# Fitting an antibody Fv to an arginine-rich helical surface

A surface crowded with arginines poses an awkward chemical problem. Each arginine ends in a positively charged group that welcomes carboxylates and hydrogen bonds, but that flat group and its flexible stalk can also lie against nonpolar side chains. A binder has to balance charge pairing against packing. The surface here belonged to a HEPN domain-containing protein from unclassified Euryarchaeota.

Target sequence: MARRKSSLAASEEWFRKARRNLRVANANLDAGFVDVAAFYAQQAAEFALKALQIHRTGQFGRIHDLTRLSRELSAPPRILKLAALVTPAYVAARYPDAGGKITRRLAESMMEAARRIVRWVRRQMV

Starting Fv: VH: EVQLVESGGGLVQPGKSLKLSCEASGFTSSDKGMHWVRQAPGRGLESVAYINPTGNVKKYADAVKGRFTVSRDNAKNLLFLQMNILKSEDTAMYYCARHTDNGEYWGQGTMVTVSS VL: DIQMTQSPSSLPASLGDRVTINCQASQDIDDFVNWYQQKPGKAPKLLIYYDDELADGVPSRFSGSGSGRDSSFTISSLESEDIGSYYCQQDDFSLWTFGPGTKLEIK

Predicted structure:
């Protein structure tokens, strides 16, 4: 990476995407689409973590395992636990028969976890 | 021990200038934005200025735009507020502040009194 | 810029009471609202950040909730040490904006 100025703009763009995905997740939860809500919660957490990765290193990977990504970003144990909770939603939402059933209660927990991860990332970036 | 300590306050006449300093100790302040917040006697909290970690983004309250300048010296862990063309309504306790992961540090403040 | 309003401006309460203070932003700021306690002659102290995160060392009787434009702050059982002024603050923009404050008094 040649300079951090373009990395800062990219980092901020990914964080805005994270915030938007969290709003989309919340709207789908309110409408009763719990599996869609869980998917967008996972995407929000992933986009936030990638924003922090870009903020610190100028680069990002294509990892959907949020626990591994969070560990590489030196996230505290609380955030690692939340990342582990949200990670399965990516697979479950894409493969109806493979991921098991996403209940409203589980989707709510995943949404909460994603919200906490987004907050943690913002605090690292400011 | 982590501390923020403001200095440079005092009694000055309207129209004069004053420069406040905030010294950070016990941590490196360069990775976070810094804030100046003031409180007039008996009044609420009012944000004055913000400066980002690198110092290239600065924001000011409307009441102080064009008169106050925030700056920082990251090598010395210092934050500054240059206050020009002081008015009586600038009389306040001035605090510096910054975030931590799960909290904030605030100084104890330095008093600026603008009176003839 | 974002304006913050806060109600009530003054709140007499008795020890052991459940106390609630409300805050409204002039625009949607998601959950980036903080709550401060300030005792006379002291610097403000952060109690709650990002709507409902408890700051380090703050007792669990303090809590926050809400999102978007509307937030509230609650003390579940008022103690004598809780007397002081309370401020909400938007933390979405880099230049902070504070609410006008709520003075909490023992009646």
């Amino acid at each position: 990476m040649a300079r951090r100025k373009s990395s800062l703009a990219a980092s901020e763009e990914w964080f805005r995407k994270a915030r938007r995905n969290l709003r989309v997740a919340n709207a789908n939860l309110d409408a009763g689409f719990v599996d869609v809500a869980a998917f967008y919660a996972q995407q929000a957490a992933e986009f936030a973590l990638k924003a922090l990765q870009i903020h610190r290193t100028g680069q990002f990977g294509r990892i959907h395992d949020l626990t591994r990504l969070s560990r590489e970003l030196s996230a505290p144990p609380r955030i690692l636990k939340l990342a582990a909770l949200v990670t399965p939603a990516y697979v479950a939402a894409r493969y109806p028969d493979a991921g098991g059933k996403i209940t409203r209660r589980l989707a709510e927990s995943m949404m909460e976890a994603a919200r906490r991860i987004v907050r943690w990332v913002r605090r690292q970036m400011v | 021990e982590v501390q923020l300590v403001e200095s440079g306050g005092g009694l000055v006449q309207p129209g004069k200038s004053l420069k406040l300093s905030c010294e950070a100790s016990g941590f490196t302040s360069s990775d976070k934005g810094m804030h100046w917040v003031r409180q007039a006697p008996g009044r609420g909290l009012e944000s004055v200025a913000y400066i980002n970690p690198t110092g290239n983004v600065k924001k000011y309250a409307d009441a102080v735009k064009g008169r106050f300048t925030v700056s920082r010296d990251n090598a010395k862990n210092l934050l500054f507020l240059q206050m020009n063309i002081l008015k009586s309504e600038d009389t306040a306790m001035y605090y510096c502040a910054r975030h931590t992961d799960n909290g904030e540090y605030w100084g104890q403040g330095t008093m600026v009194t603008v009176s003839s | 810029d974002i304006q913050m309003t806060q109600s009530p401006s003054s709140l007499p309460a008795s020890l052991g009471d459940r106390v609630t203070i409300n805050c409204q932003a002039s625009q949607d700021i998601d959950d980036f609202v903080n709550w401060y306690q300030q005792k006379p002659g002291k610097a403000p102290k952060l109690l709650i950040y990002y709507d409902d995160e408890l700051a380090d060392g703050v007792p669990s009787r303090f809590s926050g909730s809400g999102s978007g434009r509307d937030s509230s702050f609650t003390i579940s059982s008022l103690e004598s040490e809780d007397i002081g002024s309370y401020y909400c603050q938007q933390d979405d923009f880099s230049l902070w904006t504070f609410g006008p404050g709520t003075k909490l008094e023992i009646k």

All structures and binding effects below came from computation rather than measurement. Binder residues are marked HC (heavy chain) or LC (light chain) and numbered sequentially along each chain, not by an antibody scheme. Residues without a chain label belong to the target.

## The CDR-L2 and CDR-L3 contacts

The first design put threonine in place of LC Tyr50, a CDR-L2 residue that lay against Arg119, Arg122 and Arg123 and made a backbone hydrogen bond with Arg119. Predicted binding was sharply reduced from the start, and no reliable pose emerged. Threonine was probably too short to replace the broad surface that the ring offered these arginines.

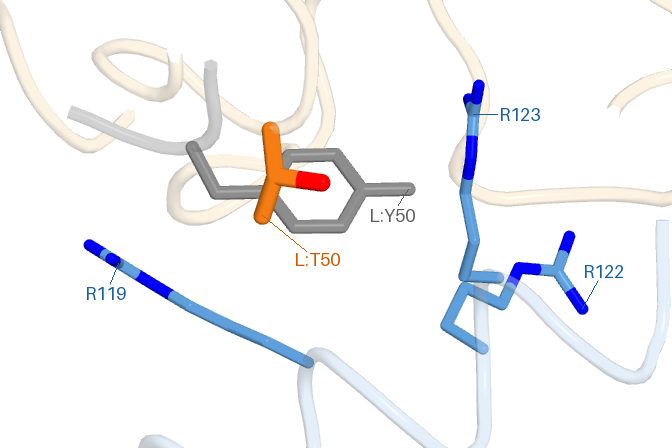
Threonine (orange) in place of LC Tyr50 (gray), with the target's Arg119, Arg122 and Arg123 in blue. These views use one predicted model apiece and draw its polar contacts as dashes; only those that persist from model to model count as bonds in the text.

The next design used serine in place of LC Asp91 and proline in place of LC Asp92, in CDR-L3. Both aspartates had backbone hydrogen bonds with Arg122, and LC Asp92 also formed a salt bridge with Arg19. The pair was predicted to destabilize the complex severely, and its placement was uncertain. Lost negative charge or proline's constraint on the loop could have been responsible.

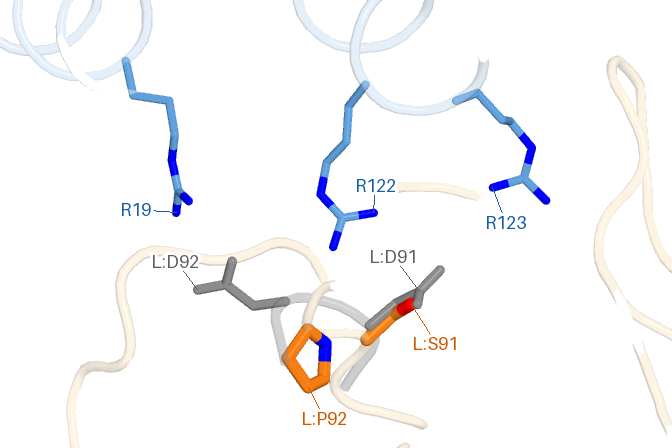
Serine at LC 91 and proline at LC 92, overlaid on the earlier pose near Arg19, Arg122 and Arg123.

## CDR-L1 and its neighbors

In CDR-L1, aspartate went in place of LC Ile29, which had no consistent target contact, and asparagine in place of LC Asp31, which had salt bridges to Arg115 and Arg119. This design was superior by the score and became the running best. LC Asn31 hydrogen-bonded to Arg16 and made a backbone hydrogen bond with Arg19, while LC Asp29 only grazed Arg16. LC Asp28 gained a salt bridge to Arg23, although those from LC Asp30 to Arg19 and LC Asp52 to Arg116 disappeared. The loop seemed to have settled differently along the helix bearing Arg16 and Arg23, an effect attributable to neither swap alone.

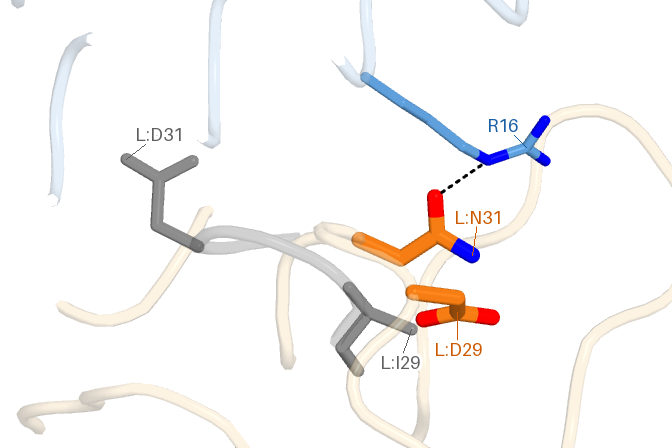
Aspartate at LC 29 and asparagine at LC 31 near Arg16, with the old binder overlaid on the new pose.

Then came tyrosine in place of LC Asp30, phenylalanine in place of LC Tyr49, and arginine in place of LC Tyr50. The aspartate had paired with Arg20 and Arg23, the framework residue LC Tyr49 had brushed Arg123, and LC Tyr50 had kept its arginine contacts. Predicted binding fell far below the running best, with no dependable pose. Putting positive charge among arginines at LC 50 was a plausible cause, though the other swaps could have contributed.

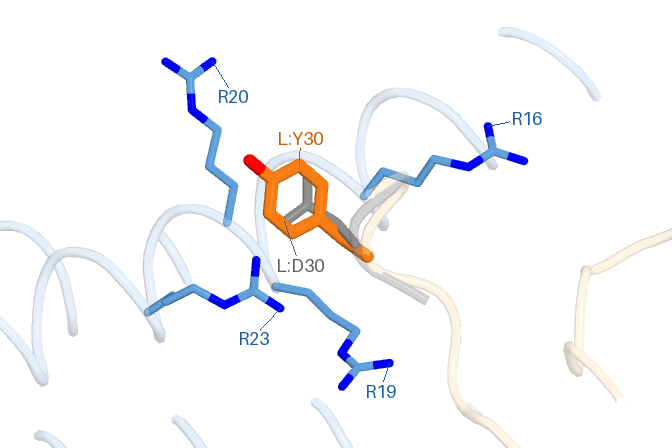
Tyrosine in place of LC Asp30, with Arg16, Arg19, Arg20 and Arg23.

Another design combined glycine in place of LC Asp30 with aspartate in place of LC Asn31, changing the residues that paired with Arg20 and Arg23 and hydrogen-bonded with Arg16 and Arg19, respectively. It was greatly inferior by the score and could not be placed with confidence. Net charge was conserved, so the position of the side chains, or glycine's flexibility, probably mattered more.

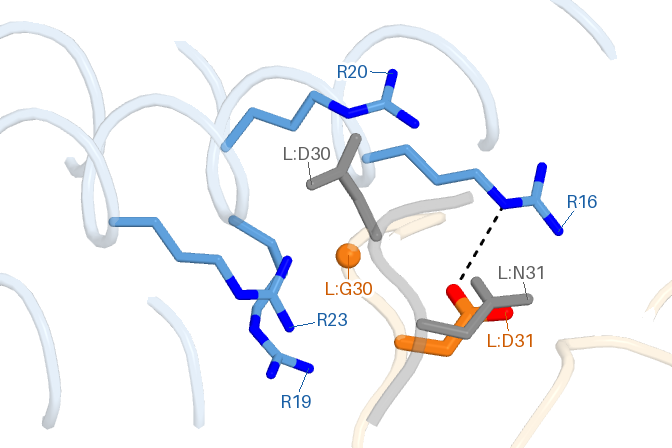
Glycine at LC 30 and aspartate at LC 31, with Arg16, Arg19, Arg20 and Arg23.

Tryptophan in place of LC Phe32 enlarged a ring that rested against Phe15, Arg19, Arg119 and Arg122. The swap was predicted to stabilize the complex and joined the running best. The indole kept those partners and also reached Val118, suggesting that it filled the space between the target's helices more completely. Nearby, LC Asp91 gained a salt bridge to Arg19 as LC Asp51 lost one.

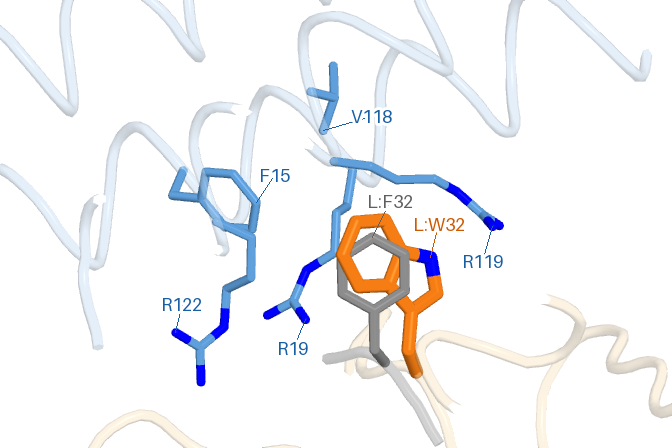
Tryptophan in place of LC Phe32, among Phe15, Arg19, Val118, Arg119 and Arg122.

## CDR-L3 and the Arg20–Arg23 edge

The following design had glycine in place of LC Asp30, serine in place of LC Asp92, and isoleucine in place of LC Phe93. The first had paired with Arg20 and Arg23, the second had a backbone hydrogen bond with Arg122, and the third had touched Glu12, Phe15, Arg122 and Met125. Predicted binding was greatly reduced. Backbone hydrogen bonds survived, but glycine abandoned Arg20 and Arg23, and isoleucine reached Leu8 while leaving Phe15 and Arg122. LC Asp91 also lost Arg19. These scattered losses probably added up.

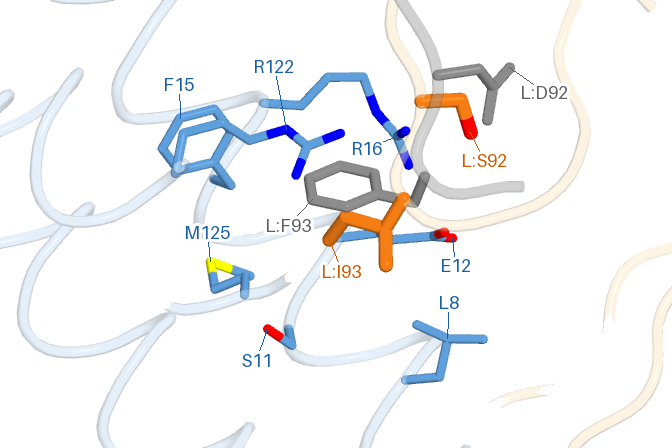
Isoleucine at LC 93 and serine at LC 92, with Leu8, Glu12, Phe15, Arg122 and Met125.

Glutamate in place of LC Asp91 lengthened a side chain that formed salt bridges with Arg19 and Arg122. Predicted binding was essentially unchanged, so the running best kept aspartate. Glutamate held both bridges and added packing against Arg122, while LC Asp92 and LC Phe93 picked up Arg16. Either acid apparently had enough reach, and the extra contacts brought no clear benefit.

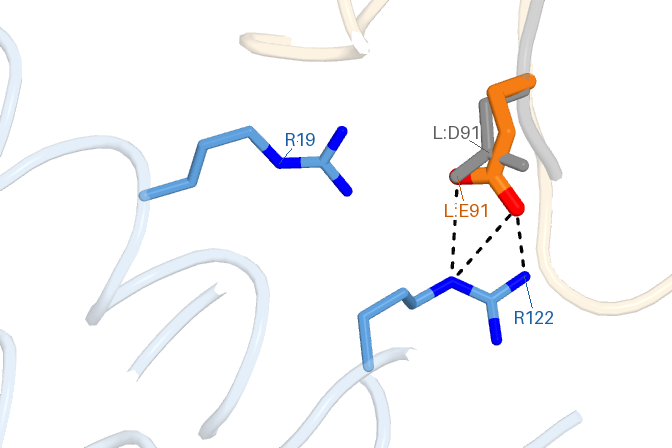
Glutamate in place of LC Asp91, with Arg19 and Arg122.

Glycine in place of LC Asp30 and isoleucine in place of LC Phe93 were next tried without the serine, again altering the partners of Arg20 and Arg23 and of the patch around Phe15. The design was far inferior by the score. Glycine only skimmed Arg19 and Arg23, and isoleucine touched Leu8, Glu12, Arg122 and Met125 but missed Phe15. Either loss might have hurt, and the serine was evidently not needed for a large drop.

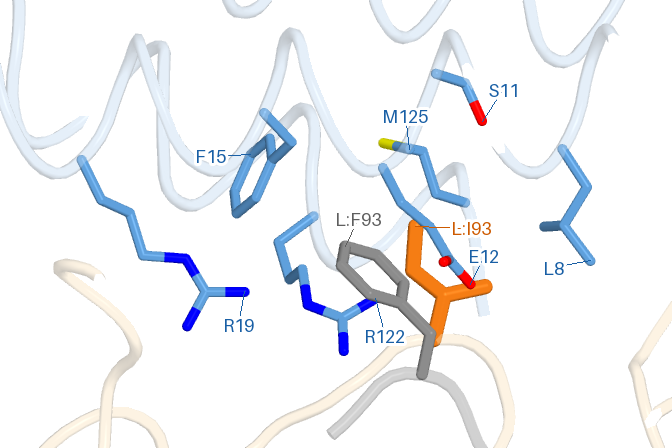
Isoleucine in place of LC Phe93, with Leu8, Glu12, Phe15, Arg122 and Met125.

A further design paired glutamate in place of LC Asp91, the partner of Arg19 and Arg122, with isoleucine in place of LC Phe93, the ring against Phe15 and Met125. Together they were predicted to destabilize the complex strongly, and no trustworthy pose was found. Since glutamate alone had been neutral, suspicion fell on isoleucine in this setting, or on the combination.

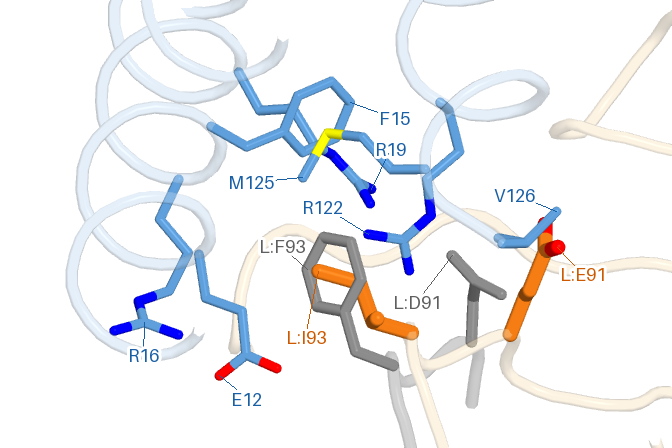
Glutamate at LC 91 and isoleucine at LC 93, with Glu12, Phe15, Arg19, Arg122 and Met125.

Tyrosine in place of LC Asp30 was then combined with glutamate in place of LC Asp91 and tyrosine in place of LC Trp96. The aspartates had paired with Arg20 and Arg23 and with Arg19 and Arg122, respectively, while the tryptophan had no lasting target contact. Predicted binding improved, and all three swaps were carried forward. LC Tyr30 lay against Arg20 and Arg23, LC Glu91 retained both bridges, and LC Tyr96 stayed clear of the target. Ring packing could apparently substitute for charge pairing at LC 30, though an indirect effect from LC 96 remained possible.

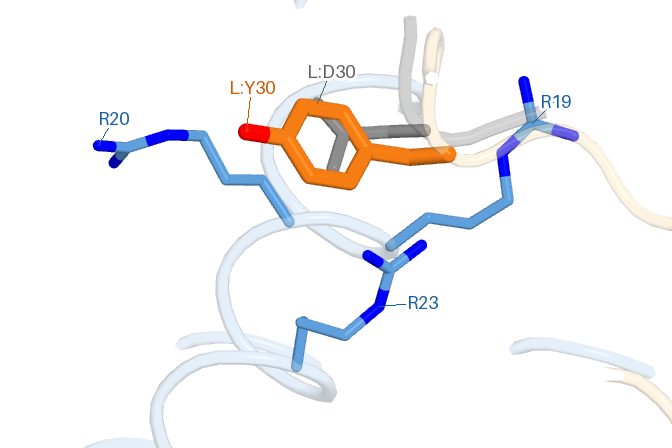
Tyrosine in place of LC Asp30, with Arg19, Arg20 and Arg23.

## The groove between the helices and its rims

Phenylalanine in place of LC Trp32 and aspartate in place of LC Glu91 restored two starting residues. The tryptophan had spanned Phe15, Arg19, Val118, Arg119 and Arg122, and the glutamate had bridged Arg19 and Arg122. Predicted binding was heavily reduced against the running best. Phenylalanine no longer reached Val118, aspartate paired only with Arg122, and hydrogen bonds from LC Asn31 and LC Asp92 vanished. Given the earlier single swaps, the smaller ring was the likelier cause.

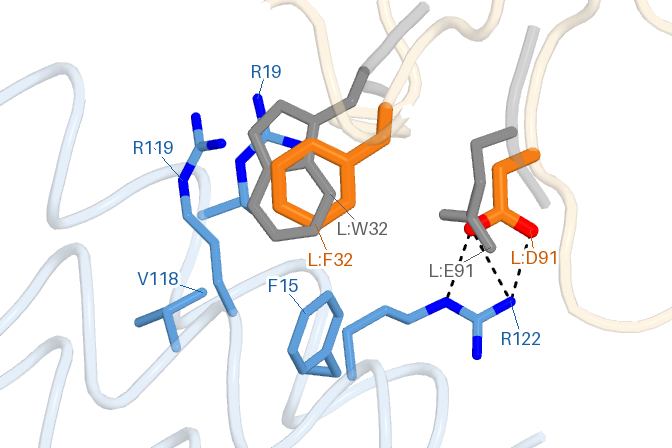
Phenylalanine at LC 32 and aspartate at LC 91, with Phe15, Arg19, Val118, Arg119 and Arg122.

Arginine in place of LC Tyr30 changed the residue resting on Arg20 and Arg23. This swap was predicted to destabilize the complex substantially. The new side chain made only glancing contact with Arg23, consistent with lost ring packing and repulsion between like charges.

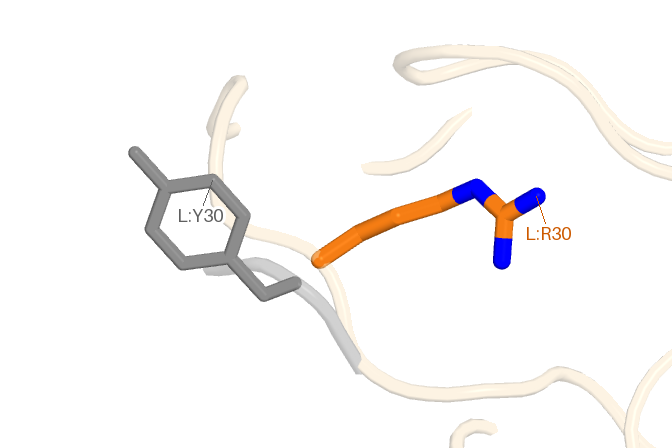
Arginine in place of LC Tyr30, with the old binder overlaid on the new pose and no target residue near enough to draw.

Arginine in place of LC Tyr49, which leaned on Arg123, was tried with isoleucine in place of LC Phe93, which touched Glu12, Phe15, Arg122 and Met125. The design was superior by the score and became the running best. LC Ile93 met Leu8, Glu12, Arg122, Met125 and Val126, while LC Arg49 lay against Arg123 despite their shared charge. HC Lys32 gained a hydrogen bond to the Arg123 backbone, but LC Asn31 and LC Glu91 lost their bonds to Arg19, and LC Asp92 approached the similarly charged Glu12. Reaching Val126 may have helped isoleucine here, but the contacts did not fully explain the gain, and neither swap was tested alone.

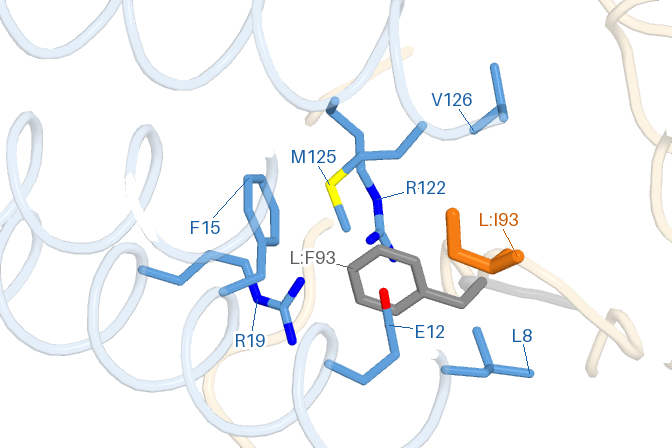
Isoleucine in place of LC Phe93, with Leu8, Glu12, Phe15, Arg122, Met125 and Val126.

## The interface as a whole

That design was the best overall, far superior to the start by the score and with a confidently modelled interface. It carried LC Asp29, Tyr30, Asn31, Trp32, Arg49, Glu91, Ile93 and Tyr96, all in the light chain.

Final Fv: VH: EVQLVESGGGLVQPGKSLKLSCEASGFTSSDKGMHWVRQAPGRGLESVAYINPTGNVKKYADAVKGRFTVSRDNAKNLLFLQMNILKSEDTAMYYCARHTDNGEYWGQGTMVTVSS VL: DIQMTQSPSSLPASLGDRVTINCQASQDDYNWVNWYQQKPGKAPKLLIRYDDELADGVPSRFSGSGSGRDSSFTISSLESEDIGSYYCQQEDISLYTFGPGTKLEIK

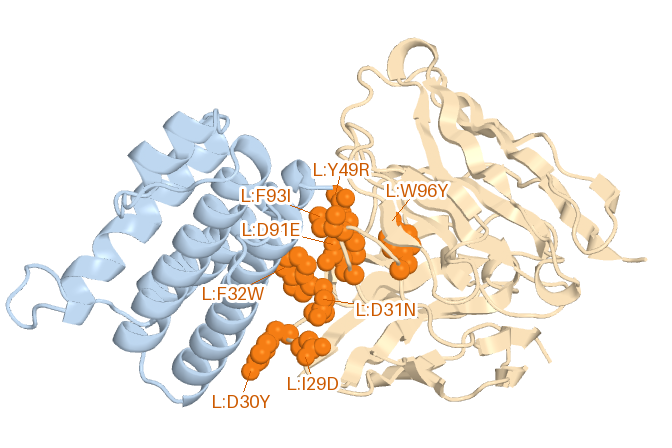
The whole final complex, with the target pale blue, the binder pale orange and side chains that differ from the start as orange spheres.

The predictions favored aromatic rings against the arginines: tryptophan at LC 32 reaching Val118, tyrosine at LC 50 against Arg119, Arg122 and Arg123, and tyrosine at LC 30 along Arg20 and Arg23, where aspartate had also served. Acids surrounded that core, with LC Asp28 pairing with Arg23, LC Asp52 and LC Glu53 with Arg119, and either acid at LC 91 with Arg122. HC Lys32 and HC His99 added contacts at Arg123 and Val126. LC 93 suited a hydrophobic side chain, although isoleucine appeared in an improved design only alongside LC Arg49 and the swaps already accumulated.

The predictions argued against a smaller ring at LC 32, threonine at LC 50 and arginine at LC 30. Glycine at LC 30, arginine at LC 50 and proline at LC 92 were also suspect, though each was tested only with other swaps.